Scientist: The surface this binder covers centres on a helix of hydrophobic and charged side chains, with loops and strands alongside. It belongs to bacterial 2-amino-4-hydroxy-6-hydroxymethyldihydropteridine pyrophosphokinase, an enzyme of folate synthesis.

The target sequence is: MTQTYLLLGGNVGRREKYLEKARRAIAGWPKSRLQRFSSIRETAPAGGVSKRFFLNQAAALLTDLKPMALLIWAKKTELELGRRRRERWGPREIDIDILLYGDQTIDHPFLQIPHPRLPERPFIKPLLAEAGL

The starting minibinder, 76 residues long, is: MLSDEEKKKKIKAFKEFISYGLRVSAIKKGGPEAEGLTPEEAEKKAEKYRKRALRAFKILKDDDFDSFDDLADELQ

In silico complex, binder last:
Amino acid sequence: MTQTYLLLGGNVGRREKYLEKARRAIAGWPKSRLQRFSSIRETAPAGGVSKRFFLNQAAALLTDLKPMALLIWAKKTELELGRRRRERWGPREIDIDILLYGDQTIDHPFLQIPHPRLPERPFIKPLLAEAGL
Amino acid sequence: MLSDEEKKKKIKAFKEFISYGLRVSAIKKGGPEAEGLTPEEAEKKAEKYRKRALRAFKILKDDDFDSFDDLADELQ
Repeated sequence: MTQTYLLLGGNVGRREKYLEKARRAIAGWPKSRLQRFSSIRETAPAGGVSKRFFLNQAAALLTDLKPMALLIWAKKTELELGRRRRERWGPREIDIDILLYGDQTIDHPFLQIPHPRLPERPFIKPLLAEAGL
Repeated sequence: MLSDEEKKKKIKAFKEFISYGLRVSAIKKGGPEAEGLTPEEAEKKAEKYRKRALRAFKILKDDDFDSFDDLADELQ
């Protein structure tokens, strides 16, 4: 199994509840075992145009899924949790970013590892340390 | 285990899933496909793409998936 690290982010509504739903979904991914996750950290909106805060949590995952299969499951989980159940105000958003996949470097149009946003988001390194990196 | 025809179908579904999934993410971040749209219009567009992506995922099937890993390798 390969040690991987994910970043979970939620930016609407009951943000902690959506992070919990994401963790439960990830725990059900095939060929995978969710190991450890960081504390939850609140950060200001990226880009400066939104006033919504984000909750962020790192997760350590052992997996036999190859990088693209892992990406498929991450995107499927985002899409399922981001579905609107009703025609109501406000988006429901959850982000699952693959930060690291073992010690591999991947430069594919669909997937870059280490994640290119790592150097731009200094709050991530402490969360990765809490997840066991 | 998969026939050539089944592999082609799964490769097409994989490309469709990832493409629409990435486009949903881009719209959410205010990318090019959201330009000139109200928040409501952008949300409707993202929902349309989400449905297309999830439909494509059903073709990929997650059971017994040595082939799923193989499909992922073919796209690298």

Colleague: Every structure here, and every gain, loss or lack of change, is estimated by computation rather than measured. Each candidate is made from the current lead and compared with it.

Scientist: What does D73E do, in the binder's third helix?

Colleague: It is predicted to be neutral. The aspartate has no stable partner, while the longer glutamate reaches target K66. That salt bridge brings no net gain, so the starting design stays.

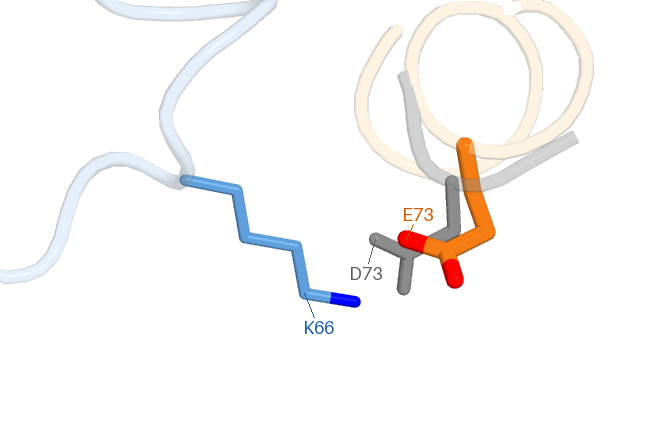
D73E beside target K66, with the old side chain gray, the new one orange and the target blue. Throughout, dashed lines are the polar contacts of just the one model drawn; the text goes by what most predictions agree on, which may be fewer bonds.

Scientist: And F17Y in the first helix, together with D73I?

Colleague: The pair is predicted to be strongly deleterious. Binder F17 lies against target I72, K75, K76 and L79, but this candidate cannot be placed reliably on the target. Burying a hydroxyl may be costly, though the two substitutions cannot be separated.

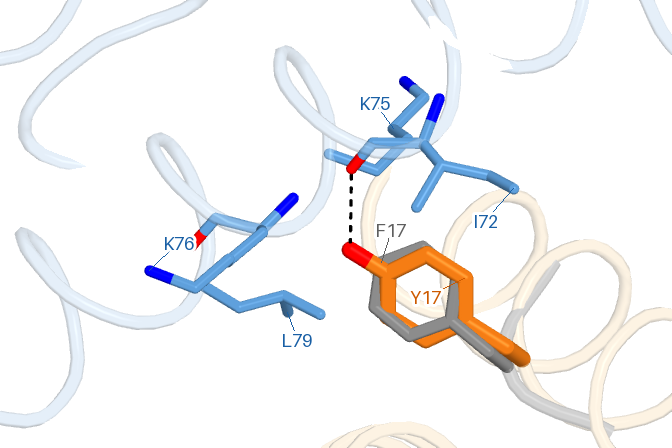
F17Y with target I72, K75, K76 and L79.

Scientist: What about F17K with D73P?

Colleague: This candidate is also predicted to be strongly deleterious, again without a trustworthy binding arrangement. Lysine puts a charge where phenylalanine makes nonpolar contacts, and proline can disrupt a helix. Either could be responsible.

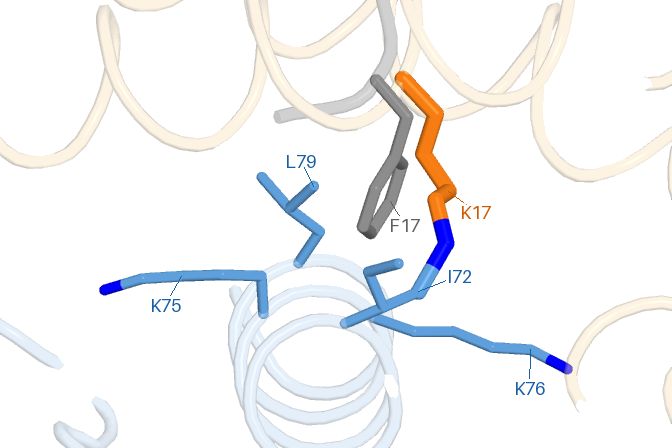
F17K with target I72, K75, K76 and L79.

Scientist: How does D73K fare alone?

Colleague: The prediction is neutral. Neither side chain holds a steady contact with the target, and binder position 73 appears to accept either charge.

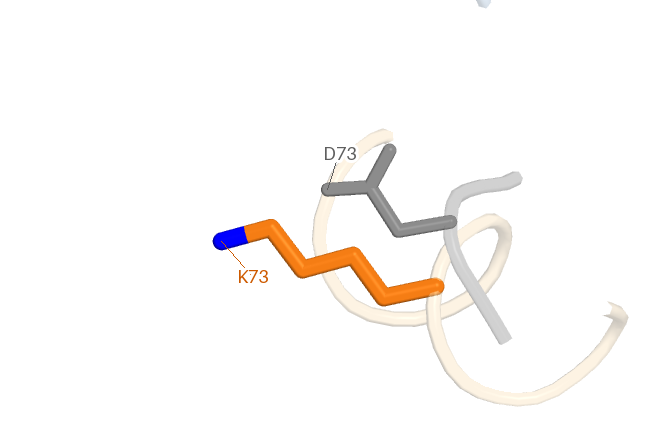
D73K, with the old binder overlaid on the new pose and no target residue near enough to draw.

Scientist: Next door in that helix, what about A72I?

Colleague: It too is predicted to be neutral. Alanine already touches target M68, and the larger isoleucine keeps that partner without finding another.

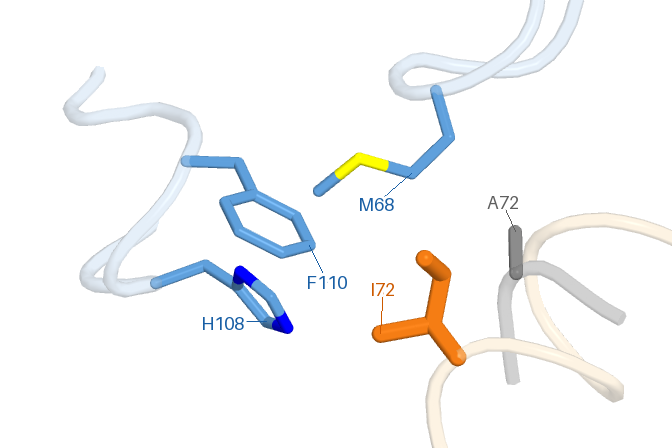
A72I with target M68, H108 and F110, the old binder overlaid on the new pose.

Scientist: What happens with I18A and K28R, both in the first helix?

Colleague: Together they are predicted to be deleterious. Binder I18 rests against target L71 and F110, whereas alanine reaches only F110. Binder K28 touches target E93 and pairs with D95, while arginine gives up both and lies against target R92. Lost hydrophobic contact and lost charge pairing are both plausible causes.

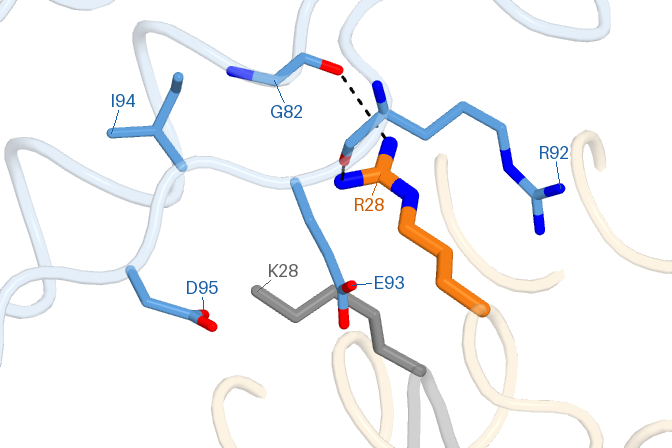
K28R with target G82, R92, E93, I94 and D95.

Scientist: And F68V, in the third helix?

Colleague: That substitution is predicted to be neutral. Phenylalanine covers target A69 and I72, and valine retains I72, so the full ring seems dispensable.

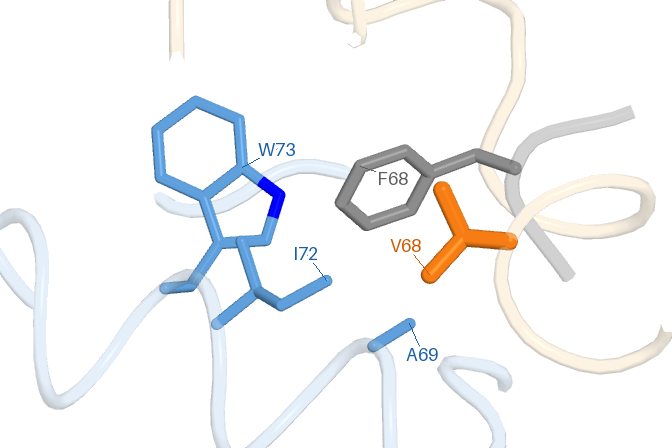
F68V with target A69, I72 and W73.

Scientist: What does D62L do, in the loop before that helix?

Colleague: Its predicted effect is neutral. Aspartate touches target W73, and leucine adds I72. Meanwhile binder D66 loses its salt bridge to target K31, which may offset the extra hydrophobic contact. The starting design remains the current lead.

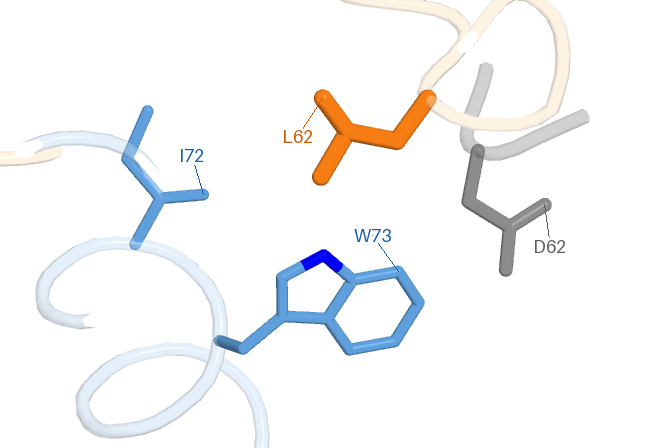
D62L with target I72 and W73.

Scientist: How about F57Y, in the second helix?

Colleague: It is predicted to be beneficial, and this candidate becomes the current lead. Both rings sit against target I72 and K76, so the immediate contacts do not explain the gain. A small adjustment of fit may contribute, since binder I18 and L22 now both touch target K75.

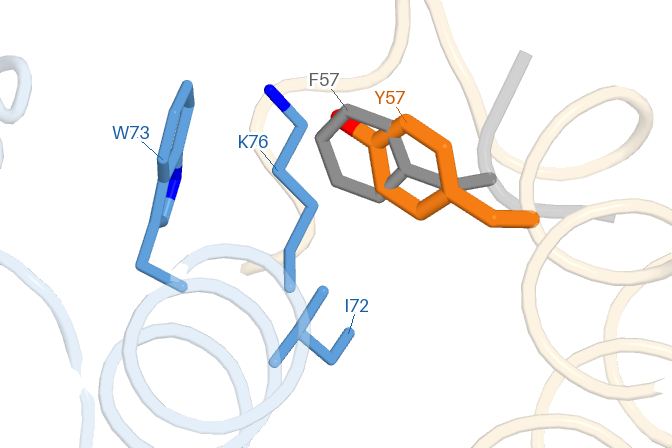
F57Y with target I72, W73 and K76.

Scientist: With Y57 in the binder, what does K28M do?

Colleague: The prediction is beneficial, and the current lead now carries both substitutions. In the preceding lead, the lysine forms a salt bridge with target E93. Methionine loses that pairing but stays against E93, adding contact with target V49 and a hydrogen bond between their backbones. A flexible nonpolar chain may suit that valine better than a charged one does.

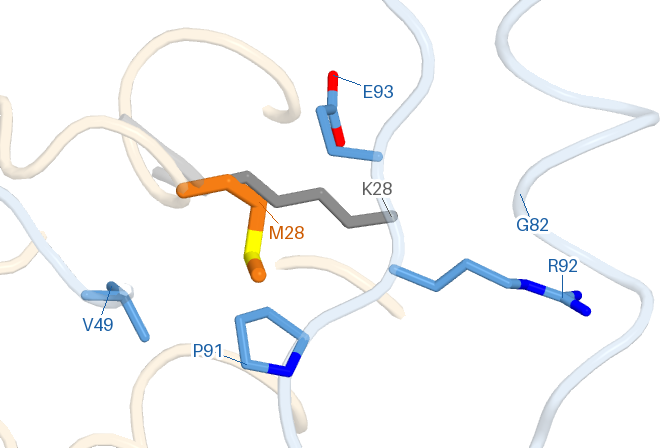
K28M with target V49, G82, P91, R92 and E93.

Scientist: And K51W, in the second helix?

Colleague: It is predicted to be neutral and is not kept. Neither lysine nor tryptophan engages the target consistently, so the large ring apparently has nothing to add.

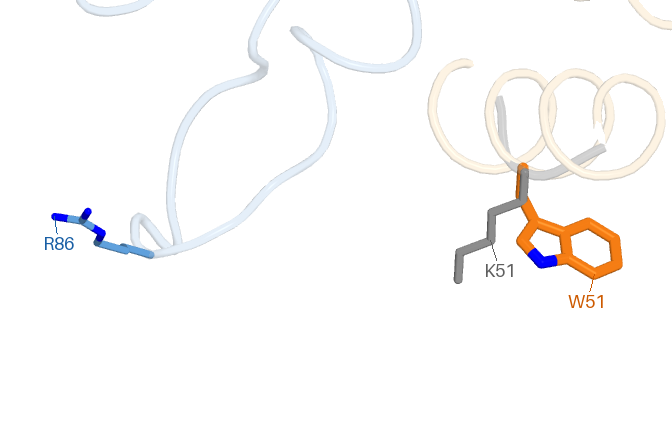
K51W with target R86.

Scientist: What about L22P in the first helix, with A53H in the second?

Colleague: That combination is predicted to be strongly deleterious. Proline loses leucine's contact with target K75, while histidine presses against target L79, which alanine only grazes. The binder shifts, and its F17 and V24 both lose L79. Proline may distort the helix, or histidine may crowd the interface.

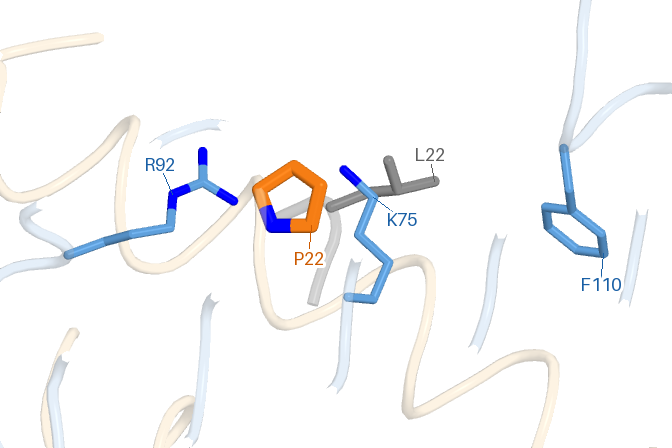
L22P with target K75, R92 and F110.

Scientist: How does F65Y fare, in the third helix?

Colleague: A deleterious effect is predicted. Both rings contact target A69, I72 and W73, though elsewhere binder V24 loses target L79 and binder R50 loses target R83. The hydroxyl may be unwelcome on this nonpolar patch, but the contacts do not settle it.

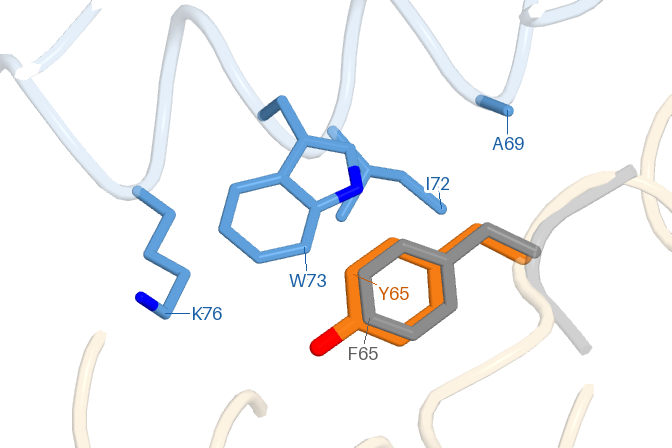
F65Y with target A69, I72, W73 and K76.

Scientist: What happens with F17L and L22D, both in the first helix?

Colleague: The pair is predicted to be beneficial and joins F57Y and K28M in the current lead. Binder L17 keeps target I72 and K75 but releases K76 and L79. Binder D22 turns a nonpolar contact with target K75 into a salt bridge. Elsewhere, binder S25 gains a hydrogen bond to target D95 and binder A53 settles against target L79, while binder M28 loses its backbone bond to target V49. Pairing with the lysine is an appealing explanation, but neither substitution appears alone.

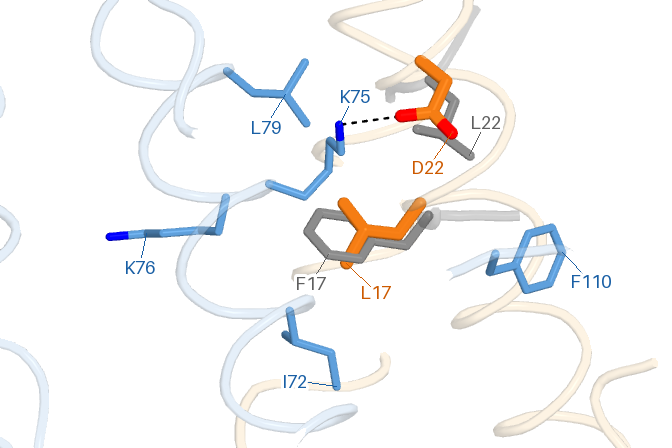
F17L and L22D with target I72, K75, K76, L79 and F110.

Scientist: And K15E, in the same helix?

Colleague: It is predicted to be deleterious. Both side chains touch target F110, but binder A72 loses its backbone hydrogen bond to target H108. Lysine's longer, positively charged chain may also suit an aromatic neighbour better than glutamate does.

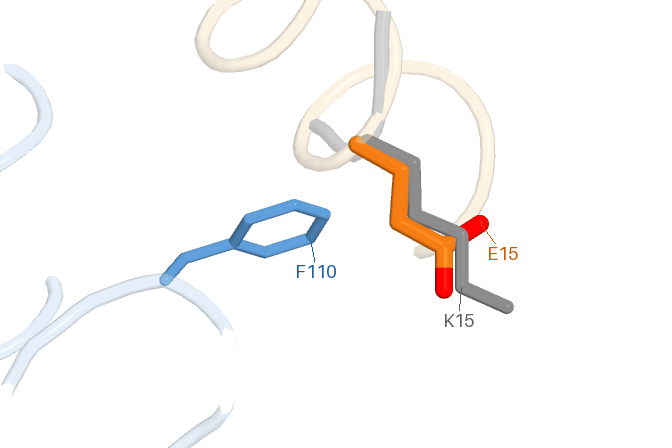
K15E with target F110.

Scientist: What does D69W do, in the third helix?

Colleague: The predicted effect is deleterious. Binder D69 nestles against target K66, P67 and M68 and hydrogen bonds to the backbone of M68 and A69. That resembles a helix cap, in which a carboxylate satisfies the exposed amides at a helix's start. Tryptophan cannot play that part and keeps no lasting contact.

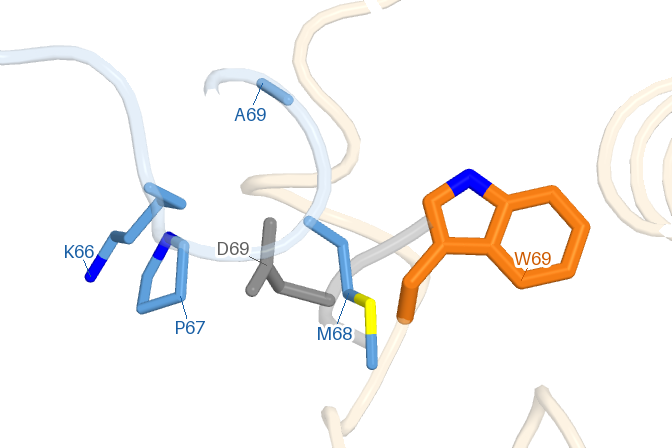
D69W with target K66, P67, M68 and A69.

Scientist: How about L17W, back in the first helix?

Colleague: It is predicted to be strongly deleterious. Tryptophan keeps target I72 and K75 and adds K76, but the binder moves. Its R50 loses a hydrogen bond to the backbone of target L79, along with contacts to G82 and R83. The ring is probably too bulky for this site.

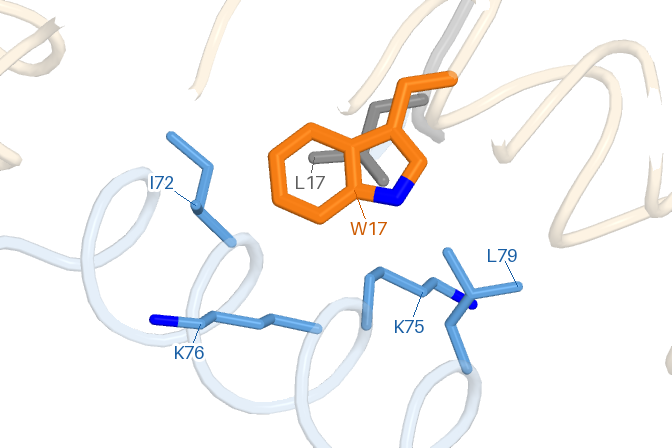
L17W with target I72, K75, K76 and L79.

Scientist: Which design comes out best overall?

Colleague: The one carrying F17L, L22D, K28M and F57Y, a set predicted to be strongly beneficial relative to the start, with a confidently modelled interface.

Its sequence is: MLSDEEKKKKIKAFKELISYGDRVSAIMKGGPEAEGLTPEEAEKKAEKYRKRALRAYKILKDDDFDSFDDLADELQ

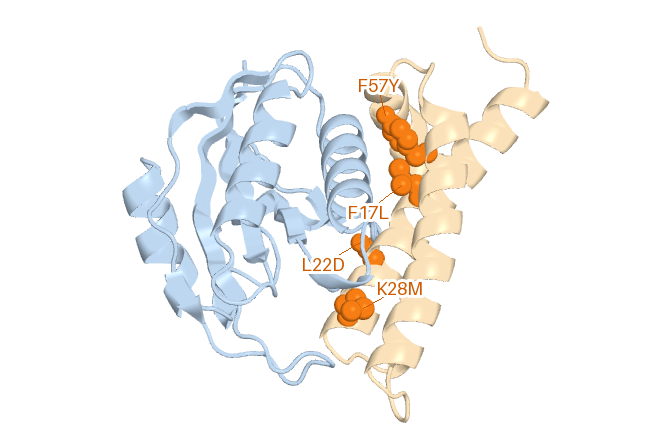
The whole final complex, with the target pale blue, the binder pale orange and the side chains that differ from the start as orange spheres.

Scientist: So what does this target want from a binder?

Colleague: The predictions favor a closely fitted hydrophobic face over target M68, L71, I72, W73, L79 and F110. Binder F14, L17, I18, A53, L54, Y57 and F65 supply much of it. Tyrosine is preferred at binder position 57, phenylalanine at 65 and methionine at 28, while valine suffices at 68. Leucine at 17 is favored in combination with aspartate at 22, which pairs with target K75.

Around that face, they favor keeping binder D69 at the start of the target helix, binder K15 beside target F110, and binder R50 within reach of the backbone of target L79. The substitutions at binder positions 51, 62, 72 and 73 that appear alone make little difference. The predictions argue against tryptophan at 17 or 69, tyrosine at 65 and glutamate at 15. With less certainty, because they come in pairs, they also discourage helix prolines, tyrosine or lysine at 17, histidine at 53, and alanine at 18 with arginine at 28.